Antibody substitutions against a Georgenia heavy-metal-associated domain

The target was a heavy-metal-associated domain-containing protein from Georgenia, or possibly one domain of it.

Target sequence: MTTTAATRSVFRAEGFSCPSCVAAIEKQVGRLPGVAGVSVKFASGRVEVDHLPDVVTTDEIVTAIGRAGYKAALSAF

Starting antibody Fv: VH: EVQLVESGGGLVQPGGSLRLSCAASGLTLSYDYMRWVRQAPGKGLEWVSLIGILGKTHYADSVKGRFIISRHNSKNILYLQMNSLRAEDTAVYFCARVQGLFDKEVWGQGTAVTVSA VL: DIQLTQSPSFLSASVGDRVTITCRASQGIGKFLAWYQQKPGRAPKLLIYAASKLESGVPSRFSGSGSGTVFTLTISSLQPEDFATYYCQQKYGKSGTFGQGTKLEIK

Predicted complex (target, then binder):
Amino acid sequence: MTTTAATRSVFRAEGFSCPSCVAAIEKQVGRLPGVAGVSVKFASGRVEVDHLPDVVTTDEIVTAIGRAGYKAALSAF
Amino acid sequence: EVQLVESGGGLVQPGGSLRLSCAASGLTLSYDYMRWVRQAPGKGLEWVSLIGILGKTHYADSVKGRFIISRHNSKNILYLQMNSLRAEDTAVYFCARVQGLFDKEVWGQGTAVTVSA
Amino acid sequence: DIQLTQSPSFLSASVGDRVTITCRASQGIGKFLAWYQQKPGRAPKLLIYAASKLESGVPSRFSGSGSGTVFTLTISSLQPEDFATYYCQQKYGKSGTFGQGTKLEIK
């Protein structure tokens, strides 16, 4: 059964300087409750997050990416 | 290695106030969702309050308007200010770090609150 | 609010038995359900998260299944240390409500 309430939000993260950026972002975002999955593309800075927006908002995800050391903004779709 | 220790419970009269504390070690409270859960004697678990990483707070209907969750980031302490206490607020109160995808859930040992005349 | 109803509320069983506890949600919650074990005078211990994933350090005799509105916790061969009260919790909404509990006692 799919979680039809889950939303995929896409972020663009800047300042990637090393491959460890992926793990750092995945850790900081993945610790948030209501996150079902995190996918980070190192080459593009694309961060895809499957989440429950009623539990964890896109602003909180941006904050978590910032705590990993990377400036991020919500991307369209 | 990660620990949460509650304190501040005790006996209080109806209408009174108490502030519960939850001291954290091995984690940074502002990076985690934190919650309070209570359990009345012989009863089940009841969710009480939640605070998110941006400081947004949420409350169970039974305590809304009377209880205030907050935290002091530099002291690494979570608080529950309980006002206008009622007999039905009698319980052991637990603080907990909410589990994320990769992090373990952590609970404190609980602190007892008794509200009686 | 999302309400969770556990059945049975009370269960008597013997060491070695297979036991199953059911949790029903008042609305669909996907796989955002956790199971806890609690012994008297202690904090709850997380057993299962995301409906079916076993928490680290939890014996493999515990398993969870389900999605949507109906979930089960199964203990495949009951051990003496498993006599406790069990709770489900939804993590789908910000309220984080719990089921009423299932007390598992020795027969």
């Amino acid at each position: 059964m799919t979680t039809t309430a889950a939303t995929r939000s896409v972020f663009r993260a800047e300042g990637f300087s090393c491959p460890s950026c992926v793990a750092a972002i995945e850790k900081q975002v993945g610790r948030l409750p209501g996150v079902a999955g995190v996918s980070v593309k190192f080459a593009s800075g694309r961060v895809e997050v499957d989440h429950l927006p009623d539990v964890v908002t896109t602003d909180e995800i941006v904050t978590a990416i910032g705590r990993a050391g990377y400036k991020a903004a919500l991307s369209a779709f | 290695e990660v620990q949460l220790v509650e304190s501040g419970g005790g006996l209080v009269q109806p209408g009174g106030s108490l502030r519960l504390s939850c001291a954290a070690s091995g984690l940074t409270l502002s990076y985690d969702y934190m919650r309070w859960v209570r359990q009345a004697p012989g009863k089940g678990l009841e969710w009480v309050s939640l605070i998110g990483i941006l400081g947004k707070t949420h409350y169970a209907d039974s305590v809304k308007g009377r209880f205030i969750i907050s935290r002091h980031n530099s002291k690494n302490i979570l608080y529950l200010q309980m006002n206008s206490l009622r007999a039905e607020d009698t319980a052991v109160y637990f603080c907990a770090r909410v589990q994320g995808l990769f992090d373990k859930e952590v609970w404190g040992q609980g602190t007892a609150v008794t509200v009686s005349a | 609010d999302i309400q969770l109803t556990q059945s049975p509320s009370f269960l008597s069983a013997s060491v070695g038995d297979r036991v199953t506890i059911t949790c029903r949600a008042s609305q669909g919650i996907g796989k955002f359900l956790a199971w806890y074990q609690q012994k008297p005078g202690r904090a709850p211990k997380l057993l299962i998260y995301a409906a079916s994933k076993l928490e680290s350090g939890v014996p493999s005799r515990f398993s969870g299944s389900g999605s949507g509105t109906v979930f089960t916790l199964t203990i495949s061969s009951l051990q003496p240390e498993d006599f406790a009260t069990y709770y489900c919790q939804q993590k789908y909404g910000k309220s984080g409500t719990f089921g009423q509990g299932t007390k598992l006692e020795i027969k």

The site spanned two helical stretches of the target, around R31 and E60, and the neighbouring loops bearing P33 and L52. All three VH CDRs contacted it, while VL reached target L52. Numbering is sequential along each chain. Every structure and binding outcome here was computed, not measured. Each mutant was made from, and compared with, the best design so far, the incumbent.

1. VH D32->S with VH L54->R made predicted binding much weaker. D32 had formed a salt bridge with target R31, and L54 had lain against target D59, E60 and T63. Arginine might seem suited to those acidic neighbours, but the mutant could not be placed reliably, and neither substitution could be blamed alone.

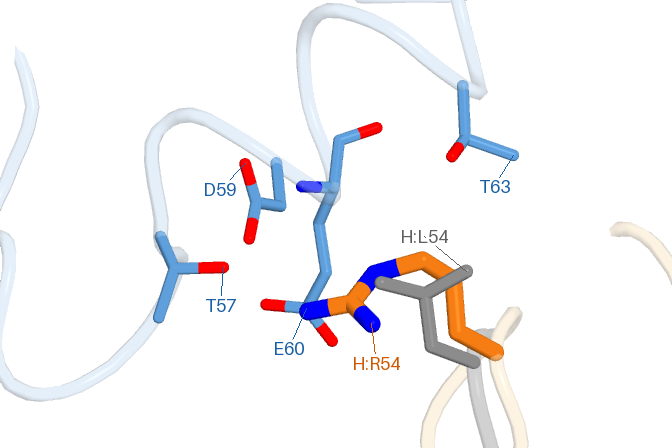
VH L54->R, overlaid on the earlier pose beside target D59, E60 and T63, with the old side chain gray, the new one orange and target residues blue. These views use one predicted model apiece and draw its polar contacts as dashes; the description keeps to bonds found in a majority of the models.

2. VH L101->F with VH D103->S ranked about level with the incumbent. L101 had packed on target G30 and hydrogen-bonded to it, backbone to backbone; phenylalanine lay against target V35 and A36, and VH F102 took over the bond. Serine kept contact with target R31 but lost the salt bridge. Gains and losses may have cancelled, and neither substitution was kept.

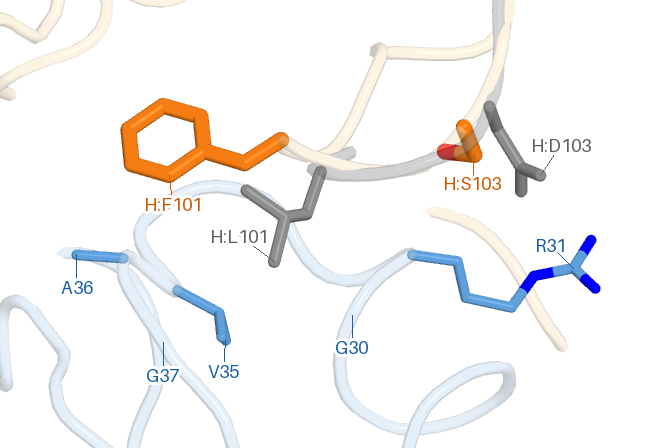
VH L101->F and D103->S near target G30, R31, V35 and A36.

3. VH G100->N with VH L101->P was predicted to weaken binding greatly, leaving no dependable pose. G100 had grazed target G30, R31 and L32, beside the backbone bond from L101 to G30. Proline lacks an amide hydrogen and asparagine adds bulk, so either might have disturbed this close approach of CDR-H3.

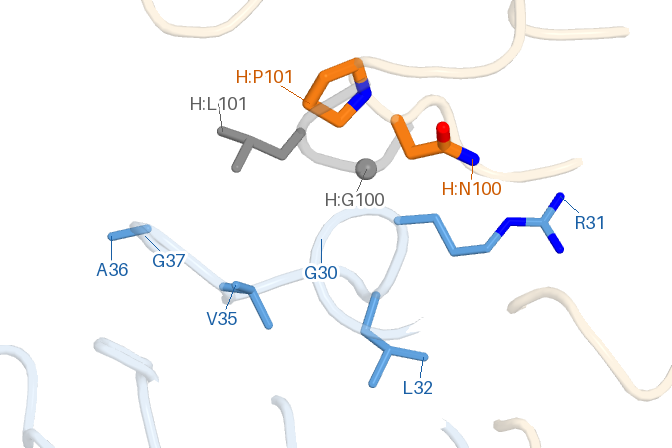
VH G100->N and L101->P near target G30, R31 and L32.

4. VH Y31->W with VH I53->R ranked far lower. Y31 had rested against target R67, and I53 against target L32, E60 and T63. No trustworthy complex emerged. A long, charged side chain plausibly fitted poorly where isoleucine had covered a partly nonpolar surface, though the larger ring could also have contributed.

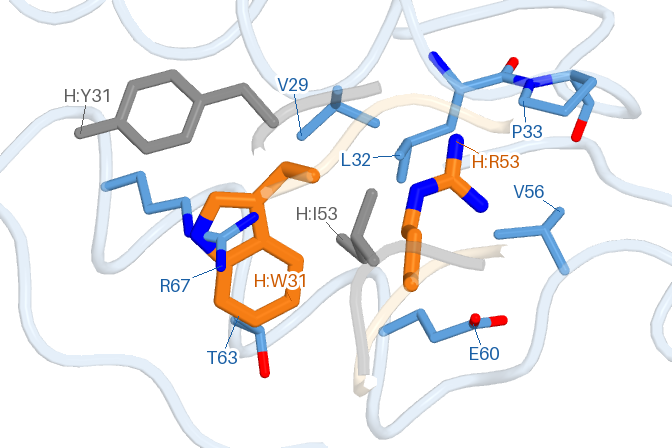
VH Y31->W and I53->R, overlaid on the earlier pose near target L32, E60, T63 and R67.

5. VH L54->W with VH R97->G was expected to hurt binding badly. Glycine removed a positive charge that had sat near target R31, but the pose became uncertain. Tryptophan may have been too large for the leucine's place against target D59, E60 and T63, or R97 may have supported CDR-H3.

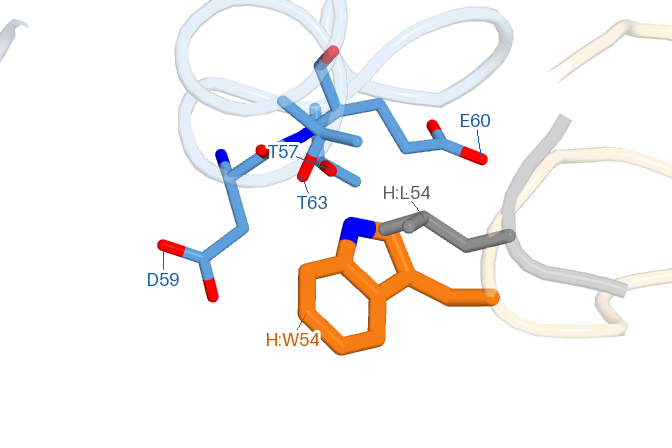
VH L54->W beside target T57, D59, E60 and T63.

6. VH F102->T with VL K94->R gave stronger predicted binding and became the incumbent. Phenylalanine had simply leaned on target G30. Threonine packed on target K27 and G30 and hydrogen-bonded to the backbone of K27, G30 and R31, as suits a small polar residue at the end of a helix. VL K94 had only brushed target D54 and V55, whereas arginine bonded to the D54 backbone. Either substitution, or both, could have supplied the gain.

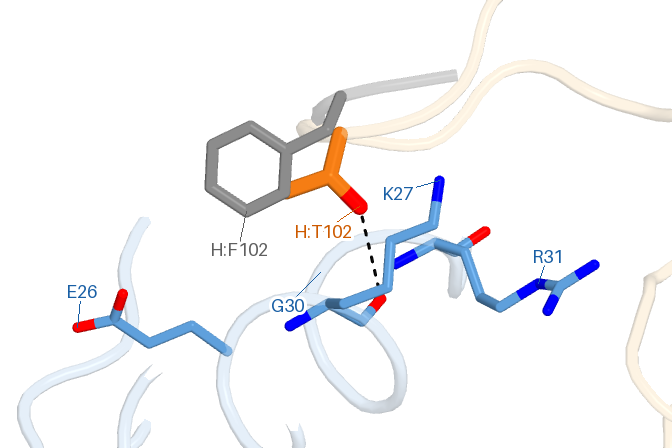
VH F102->T beside target K27, G30 and R31.

7. With VH I53->D and VH L54->R, predicted binding was far weaker and the placement unresolved. The two aliphatic side chains had together covered target L32, D59, E60 and T63. Charged replacements probably sacrificed that packing, and aspartate would also have faced the like charge of E60.

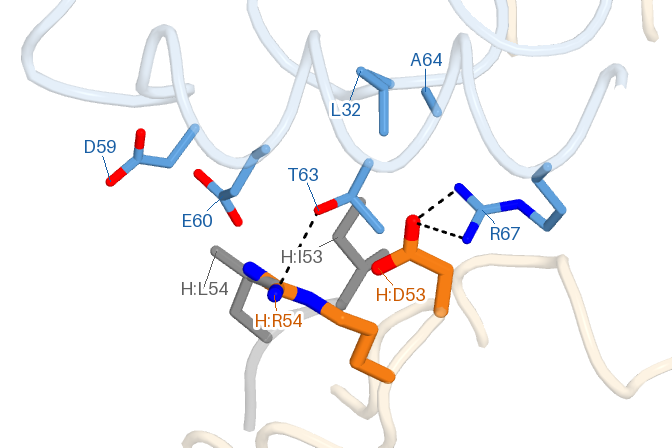
VH I53->D and L54->R near target L32, D59, E60 and T63.

8. VH D32->G with VH G52->S ranked far below the incumbent. The first removed the salt bridge to target R31, and the second added a side chain where glycine had just reached target E60. Glycine might have loosened CDR-H1, but without a credible pose the contacts offered no explanation.

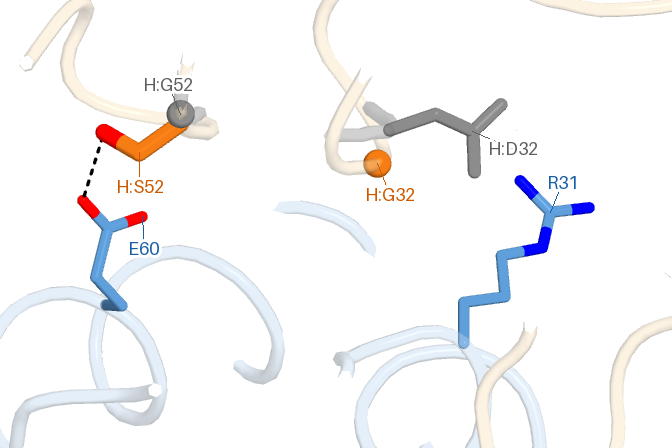
VH D32->G and G52->S near target R31 and E60.

9. VH G52->S with VL F32->W was predicted to strengthen binding, and both were carried forward. Serine turned a glancing contact with target E60 into a hydrogen bond. Tryptophan kept the phenylalanine's contact with target L52 and spread onto G34 and A36. Their shares of the gain were not separable, but serine's acceptability here pointed to VH D32->G as the likelier problem in mutant 8.

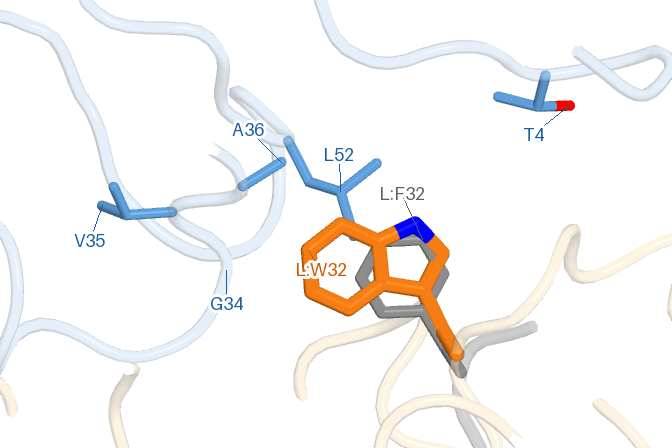
VL F32->W beside target G34, A36 and L52.

10. VH S52->E alone ranked much lower, with no convincing placement on the target. It replaced a hydroxyl bonded to target E60 with a longer, negatively charged side chain. Repulsion and crowding were both likely at a position that had accommodated glycine and serine.

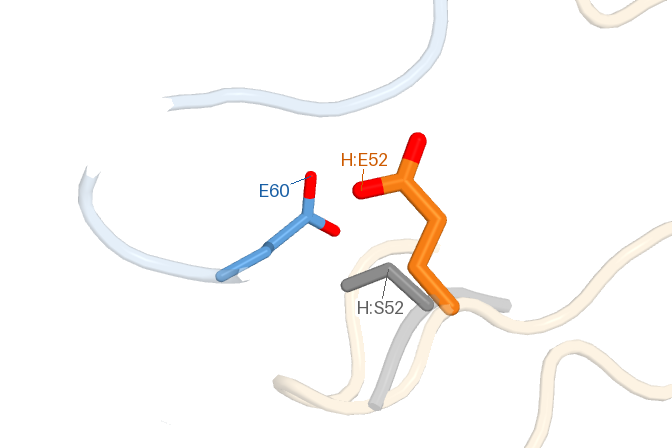
VH S52->E beside target E60.

11. VH Y31->F with VH Y33->H was expected to hurt binding severely. Phenylalanine still lay against target R67. Histidine retained the tyrosine's contact with target P33 and its bond to the V55 backbone, but lost the packing on L32, V56 and E60 and the hydrogen bond to E60. Those losses probably dominated, even though VL R94 gained contacts with target V55 and a salt bridge to E60.

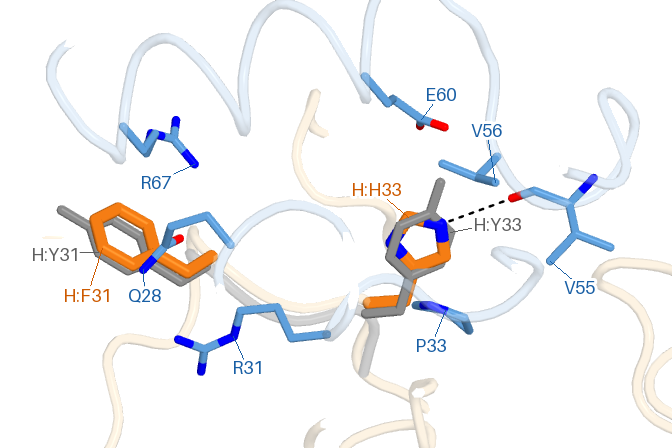
VH Y31->F and Y33->H near target P33, V55, V56, E60 and R67.

12. VH Y33->D with VL G28->R left predicted binding much weaker. Aspartate kept only the packing on target P33, lost the tyrosine's hydrogen bonds and put a negative charge near E60. VL R94 picked up target V55, to little apparent benefit. Neither residue at VL 28 touched the target consistently, so losing the tyrosine was the likelier cause.

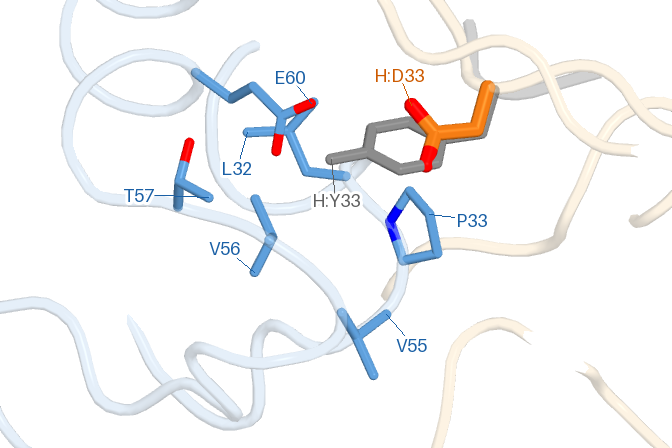
VH Y33->D near target L32, P33, V55 and E60.

13. VH Y31->F with VH G100->H ranked far lower and yielded no reliable complex. Phenylalanine had preserved the contact with target R67 in mutant 11, so suspicion fell on histidine. As with asparagine earlier, there may have been no room for a side chain where G100 skimmed target G30, R31 and L32.

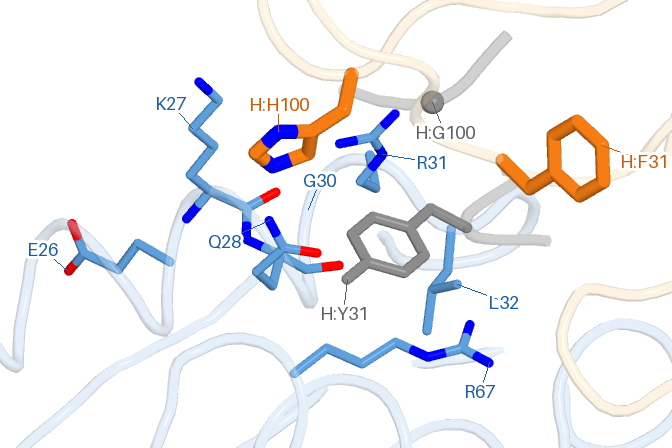
VH Y31->F and G100->H, overlaid on the earlier pose near target G30, R31, L32 and R67.

14. VH T102->V with VL R94->L left predicted binding essentially unchanged, and the incumbent stayed. Valine gave up the threonine's bonds to the target K27 and R31 backbone and packed on R31. Leucine exchanged the bond to target D54 for packing on V55, and VH G100 gained a backbone bond with target R31. The polar contacts acquired in mutant 6 thus appeared replaceable.

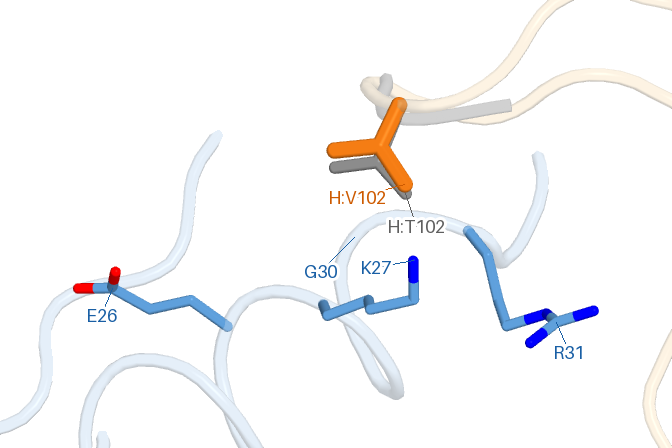
VH T102->V beside target K27, G30 and R31.

15. VH V98->I with VL W32->H was predicted to weaken binding sharply. The antibody shifted: isoleucine lost the valine's contact with target P33 and only grazed R31, while histidine traded the tryptophan's spread over target G34, A36 and L52 for packing and a backbone bond at V35. VH D32 switched its salt bridge from target R31 to R67, and VH Y33 lost its bond to target V55 and its packing on E60. Either substitution could have triggered the shift.

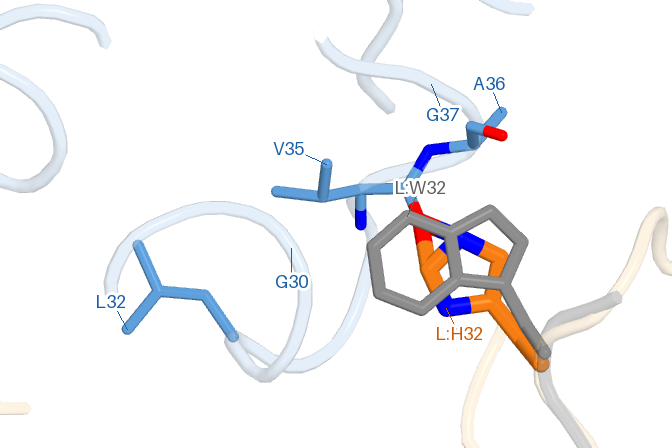
VL W32->H near target V35 and A36, with the old binder overlaid on the new pose.

16. VH V98->T made no real difference to the ranking and was not retained. Threonine, close to valine in size and branching, packed on target P33 as before. Shape seemed to matter more here than strict hydrophobicity.

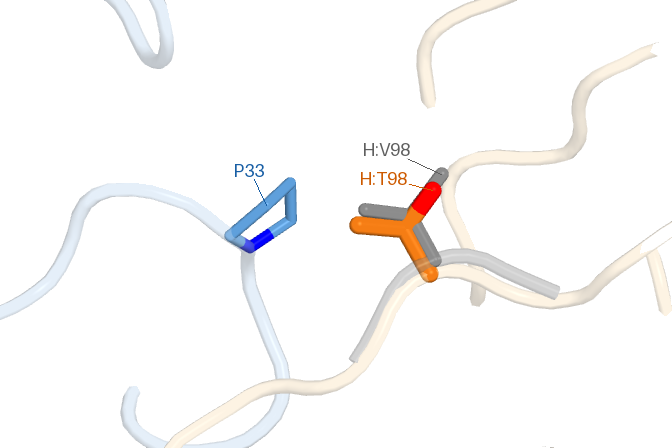
VH V98->T beside target P33.

17. VH I53->E by itself gave far weaker predicted binding. Glutamate formed a salt bridge with target R67 but abandoned the packing on L32, E60 and T63. VH S30 lost its bond to target R67, and VH Y33 its contacts with target L32 and the V55 backbone. Together with the arginine and aspartate mutants, this suggested that nonpolar packing was worth more here than an ion pair.

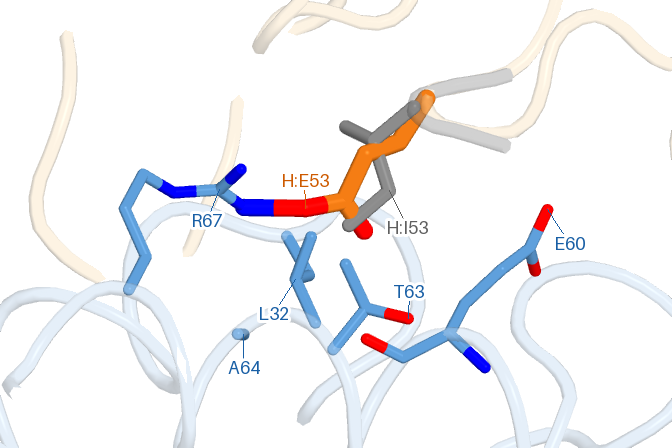
VH I53->E near target L32, E60, T63 and R67.

18. VH D32->N was expected to help binding and replaced the incumbent. Asparagine gave up the salt bridge and made only slight contact with target R31. Meanwhile, VH R97 no longer sat close to the like charge of R31, and VH T102 regained packing on target K27. These indirect changes may explain the gain. Unlike serine or glycine, asparagine also kept the aspartate's shape.

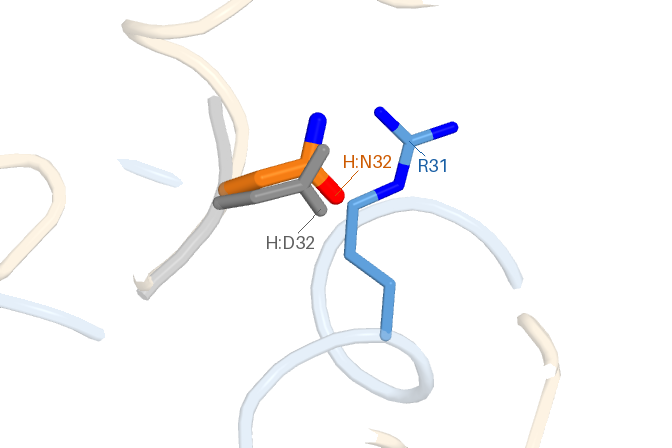
VH D32->N beside target R31.

Mutant 18 was the best design overall and ranked far above the start, with a confidently predicted interface. It carried VH D32->N, G52->S and F102->T, and VL F32->W and K94->R.

Final sequences: VH: EVQLVESGGGLVQPGGSLRLSCAASGLTLSYNYMRWVRQAPGKGLEWVSLISILGKTHYADSVKGRFIISRHNSKNILYLQMNSLRAEDTAVYFCARVQGLTDKEVWGQGTAVTVSA VL: DIQLTQSPSFLSASVGDRVTITCRASQGIGKWLAWYQQKPGRAPKLLIYAASKLESGVPSRFSGSGSGTVFTLTISSLQPEDFATYYCQQKYGRSGTFGQGTKLEIK

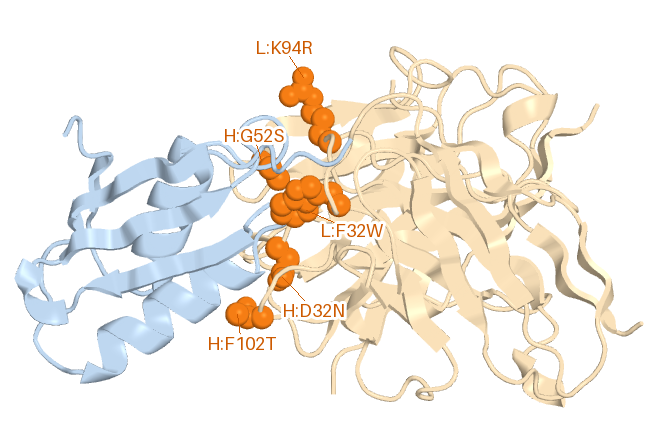
The final complex, with the target pale blue, the binder pale orange and side chains that differ from the start as orange spheres.

The predictions favored surrounding target E60 with packing and neutral hydrogen-bond donors. VH Y33 supplied both, also reaching target L32, P33 and the V55 backbone. VH S52 added a small hydroxyl, and the aliphatic VH I53 and L54 covered the helix around target E60 and T63. VH Y31 provided a ring against target R67.

Around target G30 and R31, they favored a close-lying CDR-H3, with glycine at VH 100, a nonpolar residue at 101 and a small branched one at 102. VH D103 formed salt bridges with target K27 and R31 in the final model, while neutral asparagine was preferred at VH 32. Valine or threonine suited VH 98 against target P33. Tryptophan at VL 32 covered target G34, A36 and L52, with VL Y92 alongside, and VL 94 accepted arginine or leucine.

They argued against charges at VH 52 and 53 and against losing the tyrosine at VH 33. Less certainly, since these came only in pairs, they disfavored arginine or tryptophan at VH 54, added bulk at VH 100, proline at VH 101, and glycine or serine at VH 32.